# Nanobody variants against a Chloroflexineae Uma2 family endonuclease

The target is a Uma2 family endonuclease from Chloroflexineae, or possibly one domain of it.

Target sequence: MPTITAPPAPAPPAPPSDYSVLPAPAQAWTEADLLRLGHDDHRQYELVRGELRQMSPANSVHGNLEFRFAVALGKYLEQHPLGEGYTGDTGFQLSAEPLTIRSPDLAFIRTERLPTGSRPAFLPLAPDLVIEIVSPSESARTIAEKVSDYLAAGTRLLWIVYPEQQHVHEYRAAHAFHIYHAGDTLDGRDVLPGFRFALAALFG

Starting nanobody, numbered sequentially along the chain: QLQLVESGGGLVQAGGSMRLSCAASGSIYNGIMGWHRQAPGKQRELVAAIKRNNTFYDDSVKGRFTISRDNTKNTVYLQMNSLKVEDTAVYYCARTGTGGITFSYWGQGTQVTVSS

Predicted starting complex, target first:
Amino acid sequence: MPTITAPPAPAPPAPPSDYSVLPAPAQAWTEADLLRLGHDDHRQYELVRGELRQMSPANSVHGNLEFRFAVALGKYLEQHPLGEGYTGDTGFQLSAEPLTIRSPDLAFIRTERLPTGSRPAFLPLAPDLVIEIVSPSESARTIAEKVSDYLAAGTRLLWIVYPEQQHVHEYRAAHAFHIYHAGDTLDGRDVLPGFRFALAALFG
Amino acid sequence: QLQLVESGGGLVQAGGSMRLSCAASGSIYNGIMGWHRQAPGKQRELVAAIKRNNTFYDDSVKGRFTISRDNTKNTVYLQMNSLKVEDTAVYYCARTGTGGITFSYWGQGTQVTVSS
């Protein structure tokens, strides 16, 4: 049993979203609390403006698309060692106050932005590239919130993958995005120069 | 730190089968495990990869090769069936860093030679 046991969060006025909220302890949730919860029950947790959210598990379609994307990006980085890529096991501190730590499905950080020396448990920066693969349980509001959080924290290129529609929404700045369809090819822009990934290889 | 040791390579006739093994000195569950090969005069290429229940195969080996793993033995396997002369290469086991997507731990390689 986890060492932290809390009752289910009270329902908000709006319908419940695609995650559960753990009630705050007398002291605010901390980075150490997030690390401990991840070790104890292997559920994915995020902190969003101090709110501890227990995320729904990904389905097999989500996992497969994540893996195809990870292989493509990994092959590119082996030939172009511009930085480090991460799977969804890595958390990024997007804000210290209020504390926000998210774990994107895939992320990339240019080498010059990585800390030298020992690494903290959560990297204290927004990735240069974030890839989020939408699960069937995720609401439009949750996706919009993630987009806002990453862009505000400084993510330069954000791909939101919609498996059912076979679309990718690309954000490079707030208030603007481009839609790629199943026949199109993603372009890494100045973040991943020369990276191209045909969506037929992702969705096919 | 993490050490990977391949075994099971050798000489085999075209159409035959061979199973490669890769013993890891630590946990392989949360990383991407992969088999790469390098034929003479060619660049090293990813042949197959596995993370948890998801697998990837290069088009040249789909339907003929199968990657699998045994987490209790920290061992990854590559079952190679219907072998062709063009499968001749040094085969390398590799693992990404924890949470990473690029292969940073490499075995020494094992030779597979397919004769006609």

Every verdict on binding comes from a predicted interface, so structures and outcomes alike are computed rather than measured.

## T to M at position 55

Should the binder carry T to M at position 55, its predicted affinity holds about steady. In this part of CDR2, both T and M only graze target F67, so the longer side chain finds no new partner. Binder F56 loses its contact with target K75. The starting design remains the parent sequence.

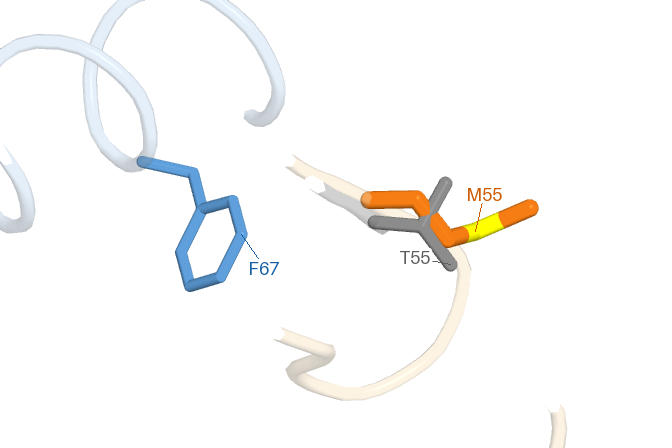
T to M at position 55, with the old side chain in gray, the new one in orange and target F67 in blue. Throughout, dashed lines are the polar contacts of just the one model drawn; some don't hold up in repeat predictions, and the text doesn't count them.

## I to W at position 101

I to W at position 101: a far worse binder, by prediction. In CDR3, I101 rests against target L73, G74, L77 and G85 and shares a backbone hydrogen bond with G85. The variant cannot be placed reliably on the target, so its contacts are unknown, but the indole is probably too bulky for this site. The parent sequence keeps I101.

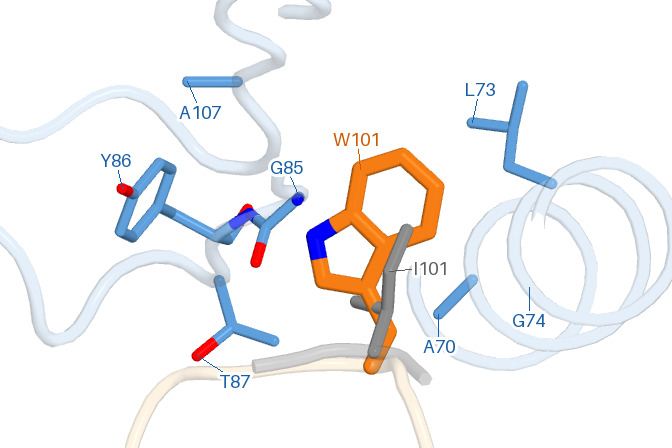
I to W at position 101, with target A70, L73, G74, G85, Y86, T87 and A107.

## I to V at position 101

The binder is changed by I to V at position 101, and what follows is enhanced predicted binding. V101 still meets target L73, G74 and G85 and adds A70, while the L77 contact and the backbone bond to G85 drop out of this model. Elsewhere, binder N54 gains a hydrogen bond to the backbone of target G63, and binder F56 leaves target K75. The shorter branched side chain may sit more comfortably between the target's helix and strand. This variant becomes the parent sequence.

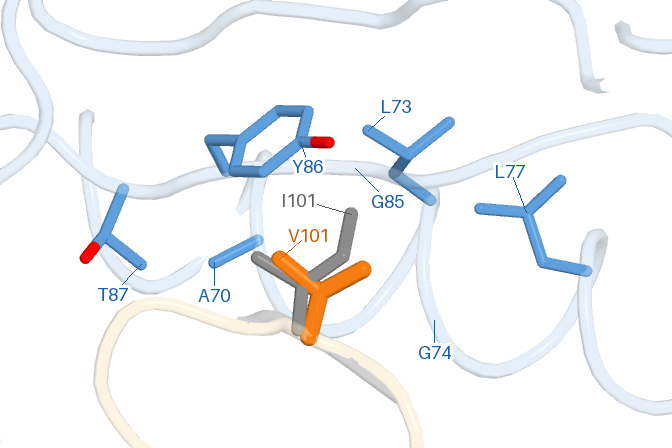
I to V at position 101, with target A70, L73, G74, L77, G85, Y86 and T87.

## K to F at position 51

Bottom line on K to F at position 51: predicted binding is essentially unaffected. In CDR2, K51 lies against target F67 and forms a salt bridge with target D89. The new ring keeps only the F67 contact, suggesting that the salt bridge matters little or that aromatic packing offsets its loss. K51 stays.

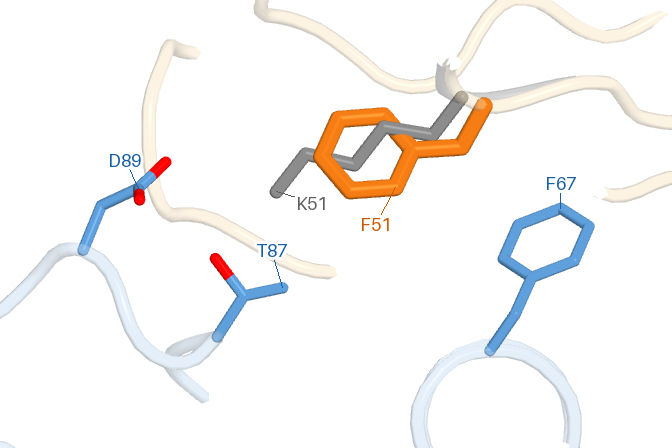
K to F at position 51, beside target F67, T87 and D89.

## G to A at position 99

With G to A at position 99, the binder's affinity is expected to stay about level. This CDR3 residue bonds to target T87 backbone to backbone. A99 preserves that link and adds further backbone hydrogen bonding to T87. The methyl group seems to fit without helping, and the substitution is not carried forward.

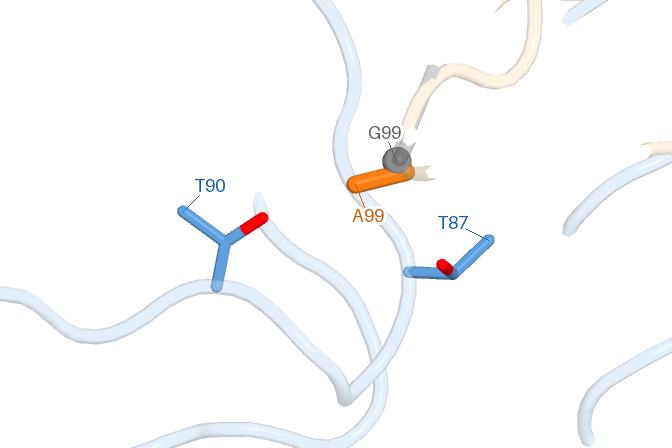
G to A at position 99, near target T87 and T90.

## N to D at position 53

N to D at position 53: a better binder in the prediction. Neither residue holds a steady contact with the target, but its CDR2 neighbour N54 gains a hydrogen bond to target N64. The effect may be indirect, through loop shape or charge, since the position's own contacts do not explain it. D53 joins V101 in the parent sequence.

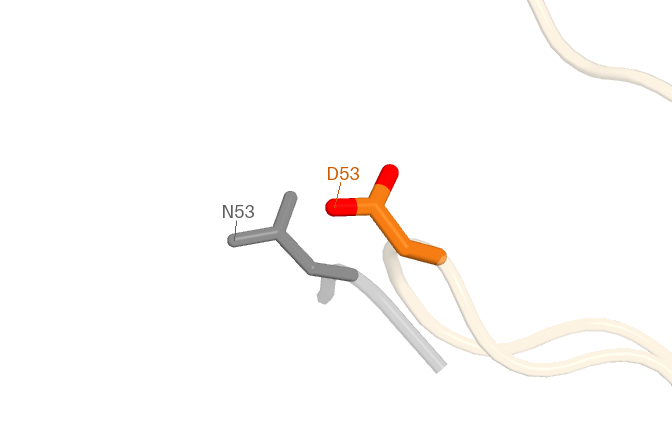
N to D at position 53, with no target residue near enough to draw.

## F to Y at position 56

The binder takes F to Y at position 56, with no net effect on computed binding. Either ring at this CDR2 position lies across target F67, V71 and K75, and Y56 adds a hydrogen bond to K75. Such a bond may merely replace those its partners would make with water. The parent sequence retains F56.

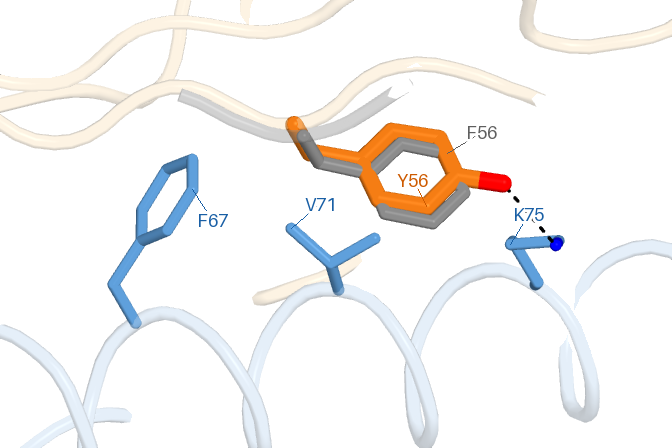
F to Y at position 56, against target F67, V71 and K75.

## I to P at position 32

Bottom line on I to P at position 32: far poorer predicted binding. This CDR1 residue touches target F67 before and after. Binder A49 gains contact with F67, and binder K51 gains a hydrogen bond to target T87 and a salt bridge to target D89, but binder N54 loses its hydrogen bond to target N64. P restricts the backbone and lacks an amide hydrogen, so it may distort the binding loops. The substitution is dropped.

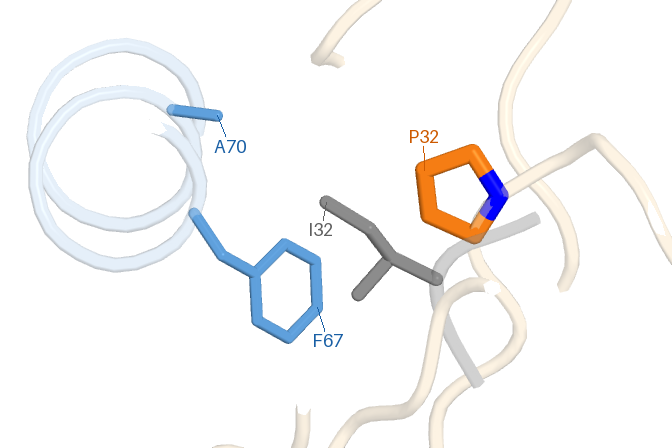
I to P at position 32, with target F67 and A70.

## V to M at position 101

Should the binder carry V to M at position 101, its predicted affinity falls. M101 keeps target A70, L73 and G85, gives up G74 and extends to Y86 and L106. Binder N54 trades its packing and hydrogen bond with target N64 for a bond to that residue's backbone, while binder A49 and T102 gain contact with target F67 and E78, respectively. The long side chain may shift how the nanobody sits. V101 stays.

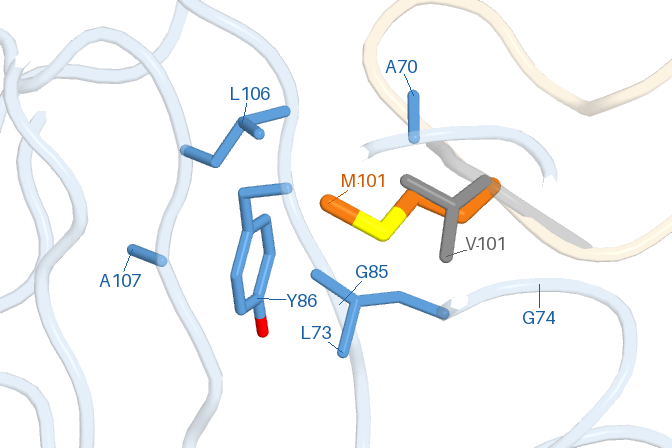
V to M at position 101, among target A70, L73, G74, G85, Y86, L106 and A107.

## N to V at position 54

N to V at position 54: a much worse binder, as modelled. V54 still lies against target N64 and F67 and also reaches G63, but its side chain cannot hydrogen bond to N64. Binder K51 and R52 gain salt bridges to target D89, K51 bonds to target T87, and binder T102 loses target L77. The missing amide is a likely cause, and the new ion pairs do not compensate. The parent sequence keeps N54.

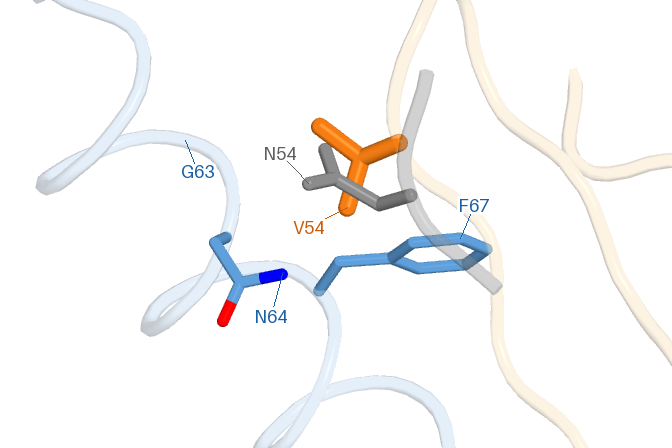
N to V at position 54, facing target G63, N64 and F67.

## G to R at position 100

The binder is changed by G to R at position 100, and predicted binding strengthens. In CDR3, G100 only skims target G85 and T87. R100 lies along target Y86 and forms a salt bridge with target E84, gains that apparently outweigh the nearby positive charge of target R119. R100 enters the parent sequence alongside D53 and V101.

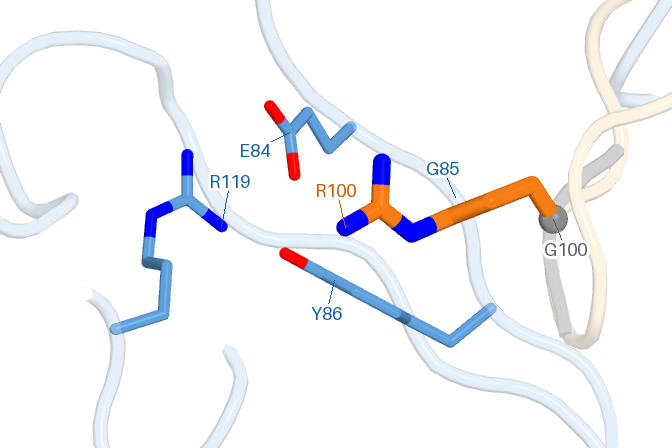
G to R at position 100, with target E84, G85, Y86 and R119.

## I to L at position 32

Bottom line on I to L at position 32: modelled binding is about the same. Both isomers contact target F67. Given the result with P, the position seems to accept an aliphatic side chain provided the backbone is left unconstrained. I32 is retained.

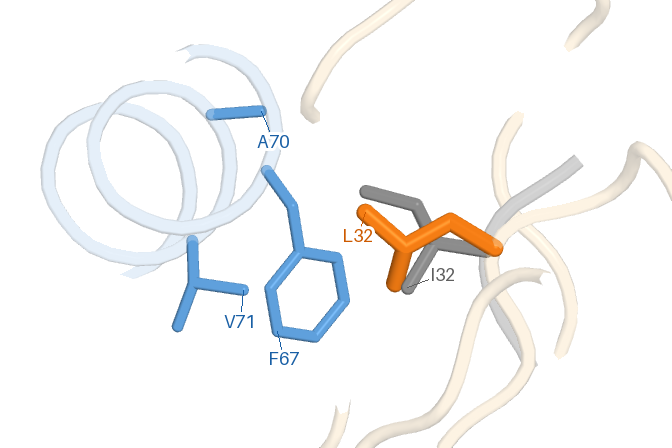
I to L at position 32, near target F67, A70 and V71.

## G to A at position 99, beside R100

Should the binder carry G to A at position 99 now that D53 and R100 are present, its predicted affinity again holds steady. The backbone bond to target T87 persists, and the methyl group adds no contact. The parent sequence keeps G99.

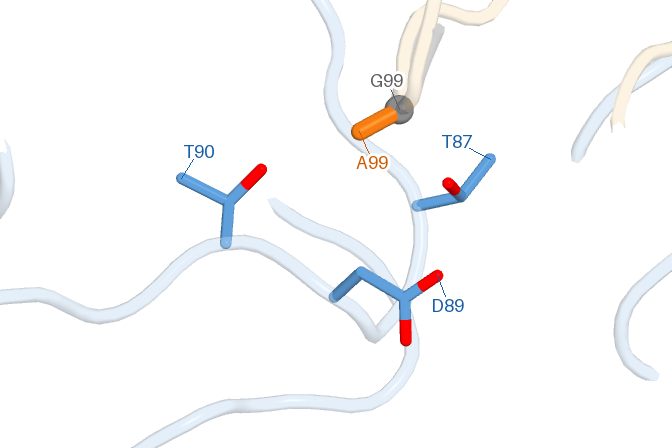
G to A at position 99, with target T87, D89 and T90.

## T to Q at position 55

T to Q at position 55: no real change in predicted binding. Like T and M, Q only brushes target F67. Polar and nonpolar side chains fare alike, probably because the position is peripheral to the interface. T55 stays.

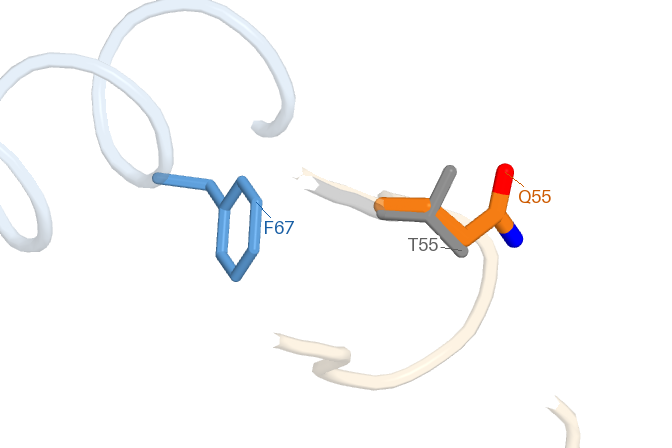
T to Q at position 55, near target F67.

## G to Q at position 99

The binder is changed by G to Q at position 99, and no net effect on binding is predicted. Q99 holds the backbone bond to target T87, leans against D89 and hydrogen bonds to T90. The cost of ordering and dehydrating a flexible side chain may cancel these gains. The parent sequence is unchanged.

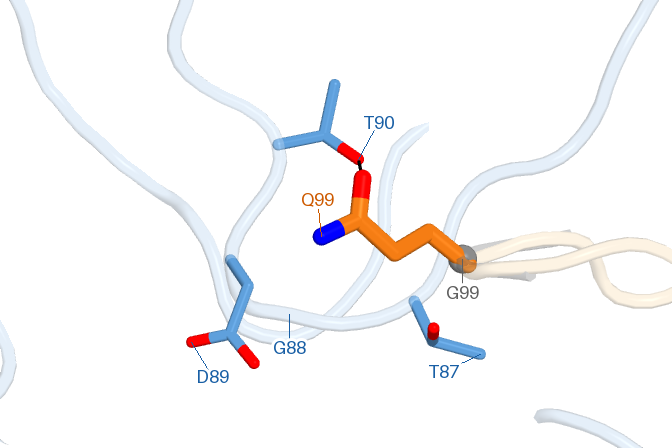
G to Q at position 99, alongside target T87, G88, D89 and T90.

## R to Y at position 100

Bottom line on R to Y at position 100: computed binding is largely unaffected. Y100 keeps the contact with target Y86, shedding both the salt bridge to target E84 and the like-charge pairing with target R119. Covering Y86, which R and Y do and G does not, may be what counts. R100 is retained.

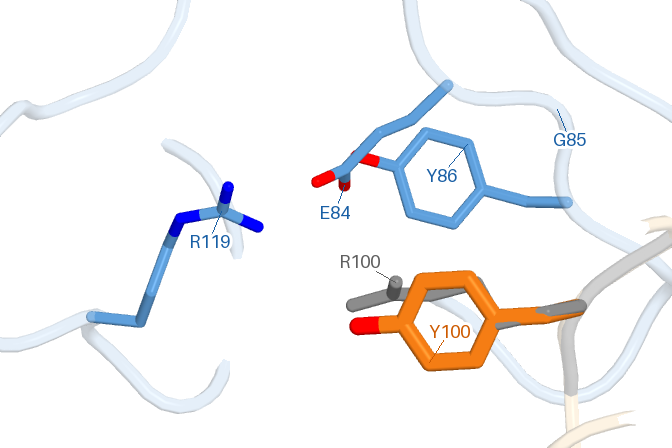
R to Y at position 100, with target E84, G85, Y86 and R119.

## F to A at position 103

With F to A at position 103, predicted affinity holds about steady. The CDR3 ring hardly reaches target E78, whereas A103 hydrogen bonds to it through the backbone. Binder T102 also gains contact with E78, and the backbone of binder R44 bonds to target Q79. The ring appears dispensable, but its removal brings no advantage, so F103 stays.

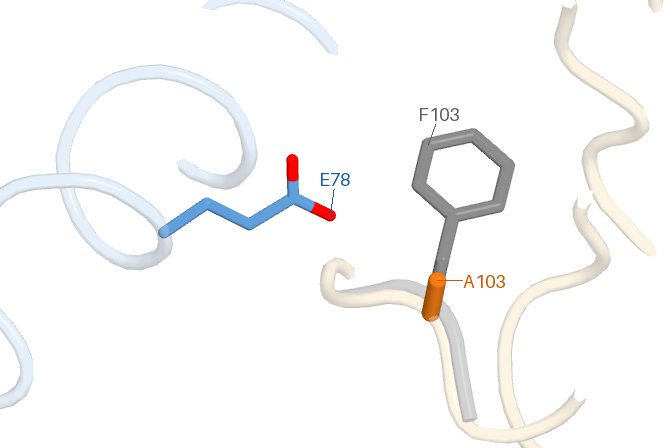
F to A at position 103, beside target E78.

## F to T at position 56

F to T at position 56: little change in modelled binding. T56 keeps target F67 and V71 but no longer reaches K75, while binder I32 picks up contact with V71. Since F, Y and T perform similarly, neither the ring nor this position's K75 contact seems essential. The parent sequence keeps F56.

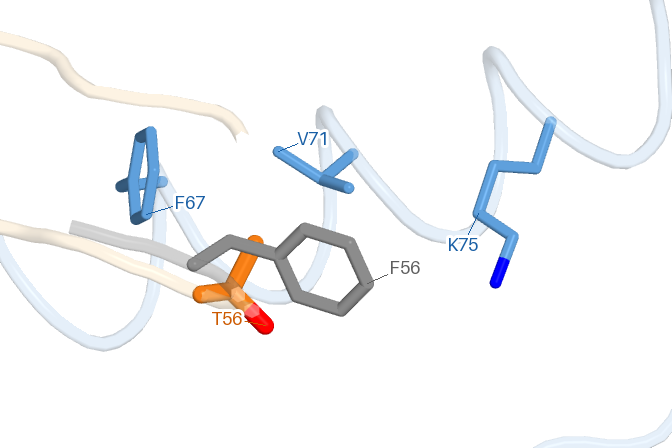
F to T at position 56, with target F67, V71 and K75.

## The resulting design

The best design in the series carries I to V at position 101, N to D at position 53 and G to R at position 100. Its predicted binding is far better than that of the start, and its interface is modelled with confidence.

Final sequence: QLQLVESGGGLVQAGGSMRLSCAASGSIYNGIMGWHRQAPGKQRELVAAIKRDNTFYDDSVKGRFTISRDNTKNTVYLQMNSLKVEDTAVYYCARTGTGRVTFSYWGQGTQVTVSS

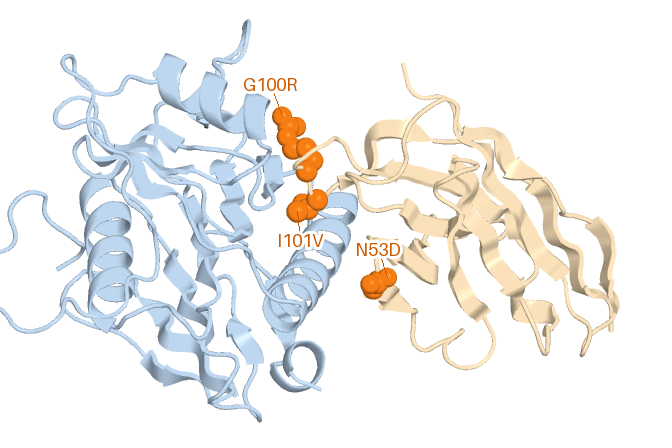
The final complex, with the target in pale blue, the binder in pale orange and the side chains that differ from the start as orange spheres.

## What this target wants from a binder

The predictions favor a CDR3 that pairs with the target's backbone: in the final model, binder G99 bonds to target T87 and binder V101 to target G85. Position 101 does best with a small, branched, nonpolar side chain against target A70, L73 and G74. Position 100 favors one large enough to cover target Y86, with R and Y about equal, while position 99 accepts G, A or Q.

In CDR2, the predictions favor D at position 53 and an N at position 54 that hydrogen bonds to target N64. Binder I32, K51, N54 and F56 gather around target F67, and there is latitude here for L at 32, F at 51, and Y or T at 56. Binder H36, L46 and T102 meet target E78, K75 and L77, respectively, but no variant tests them.

The models argue against the longer M and especially the bulky W at position 101, against P at position 32, and against V in place of the amide at position 54. Substitutions tried at positions 55 and 103 make little difference, and an added hydrogen bond or salt bridge does not by itself ensure stronger predicted binding.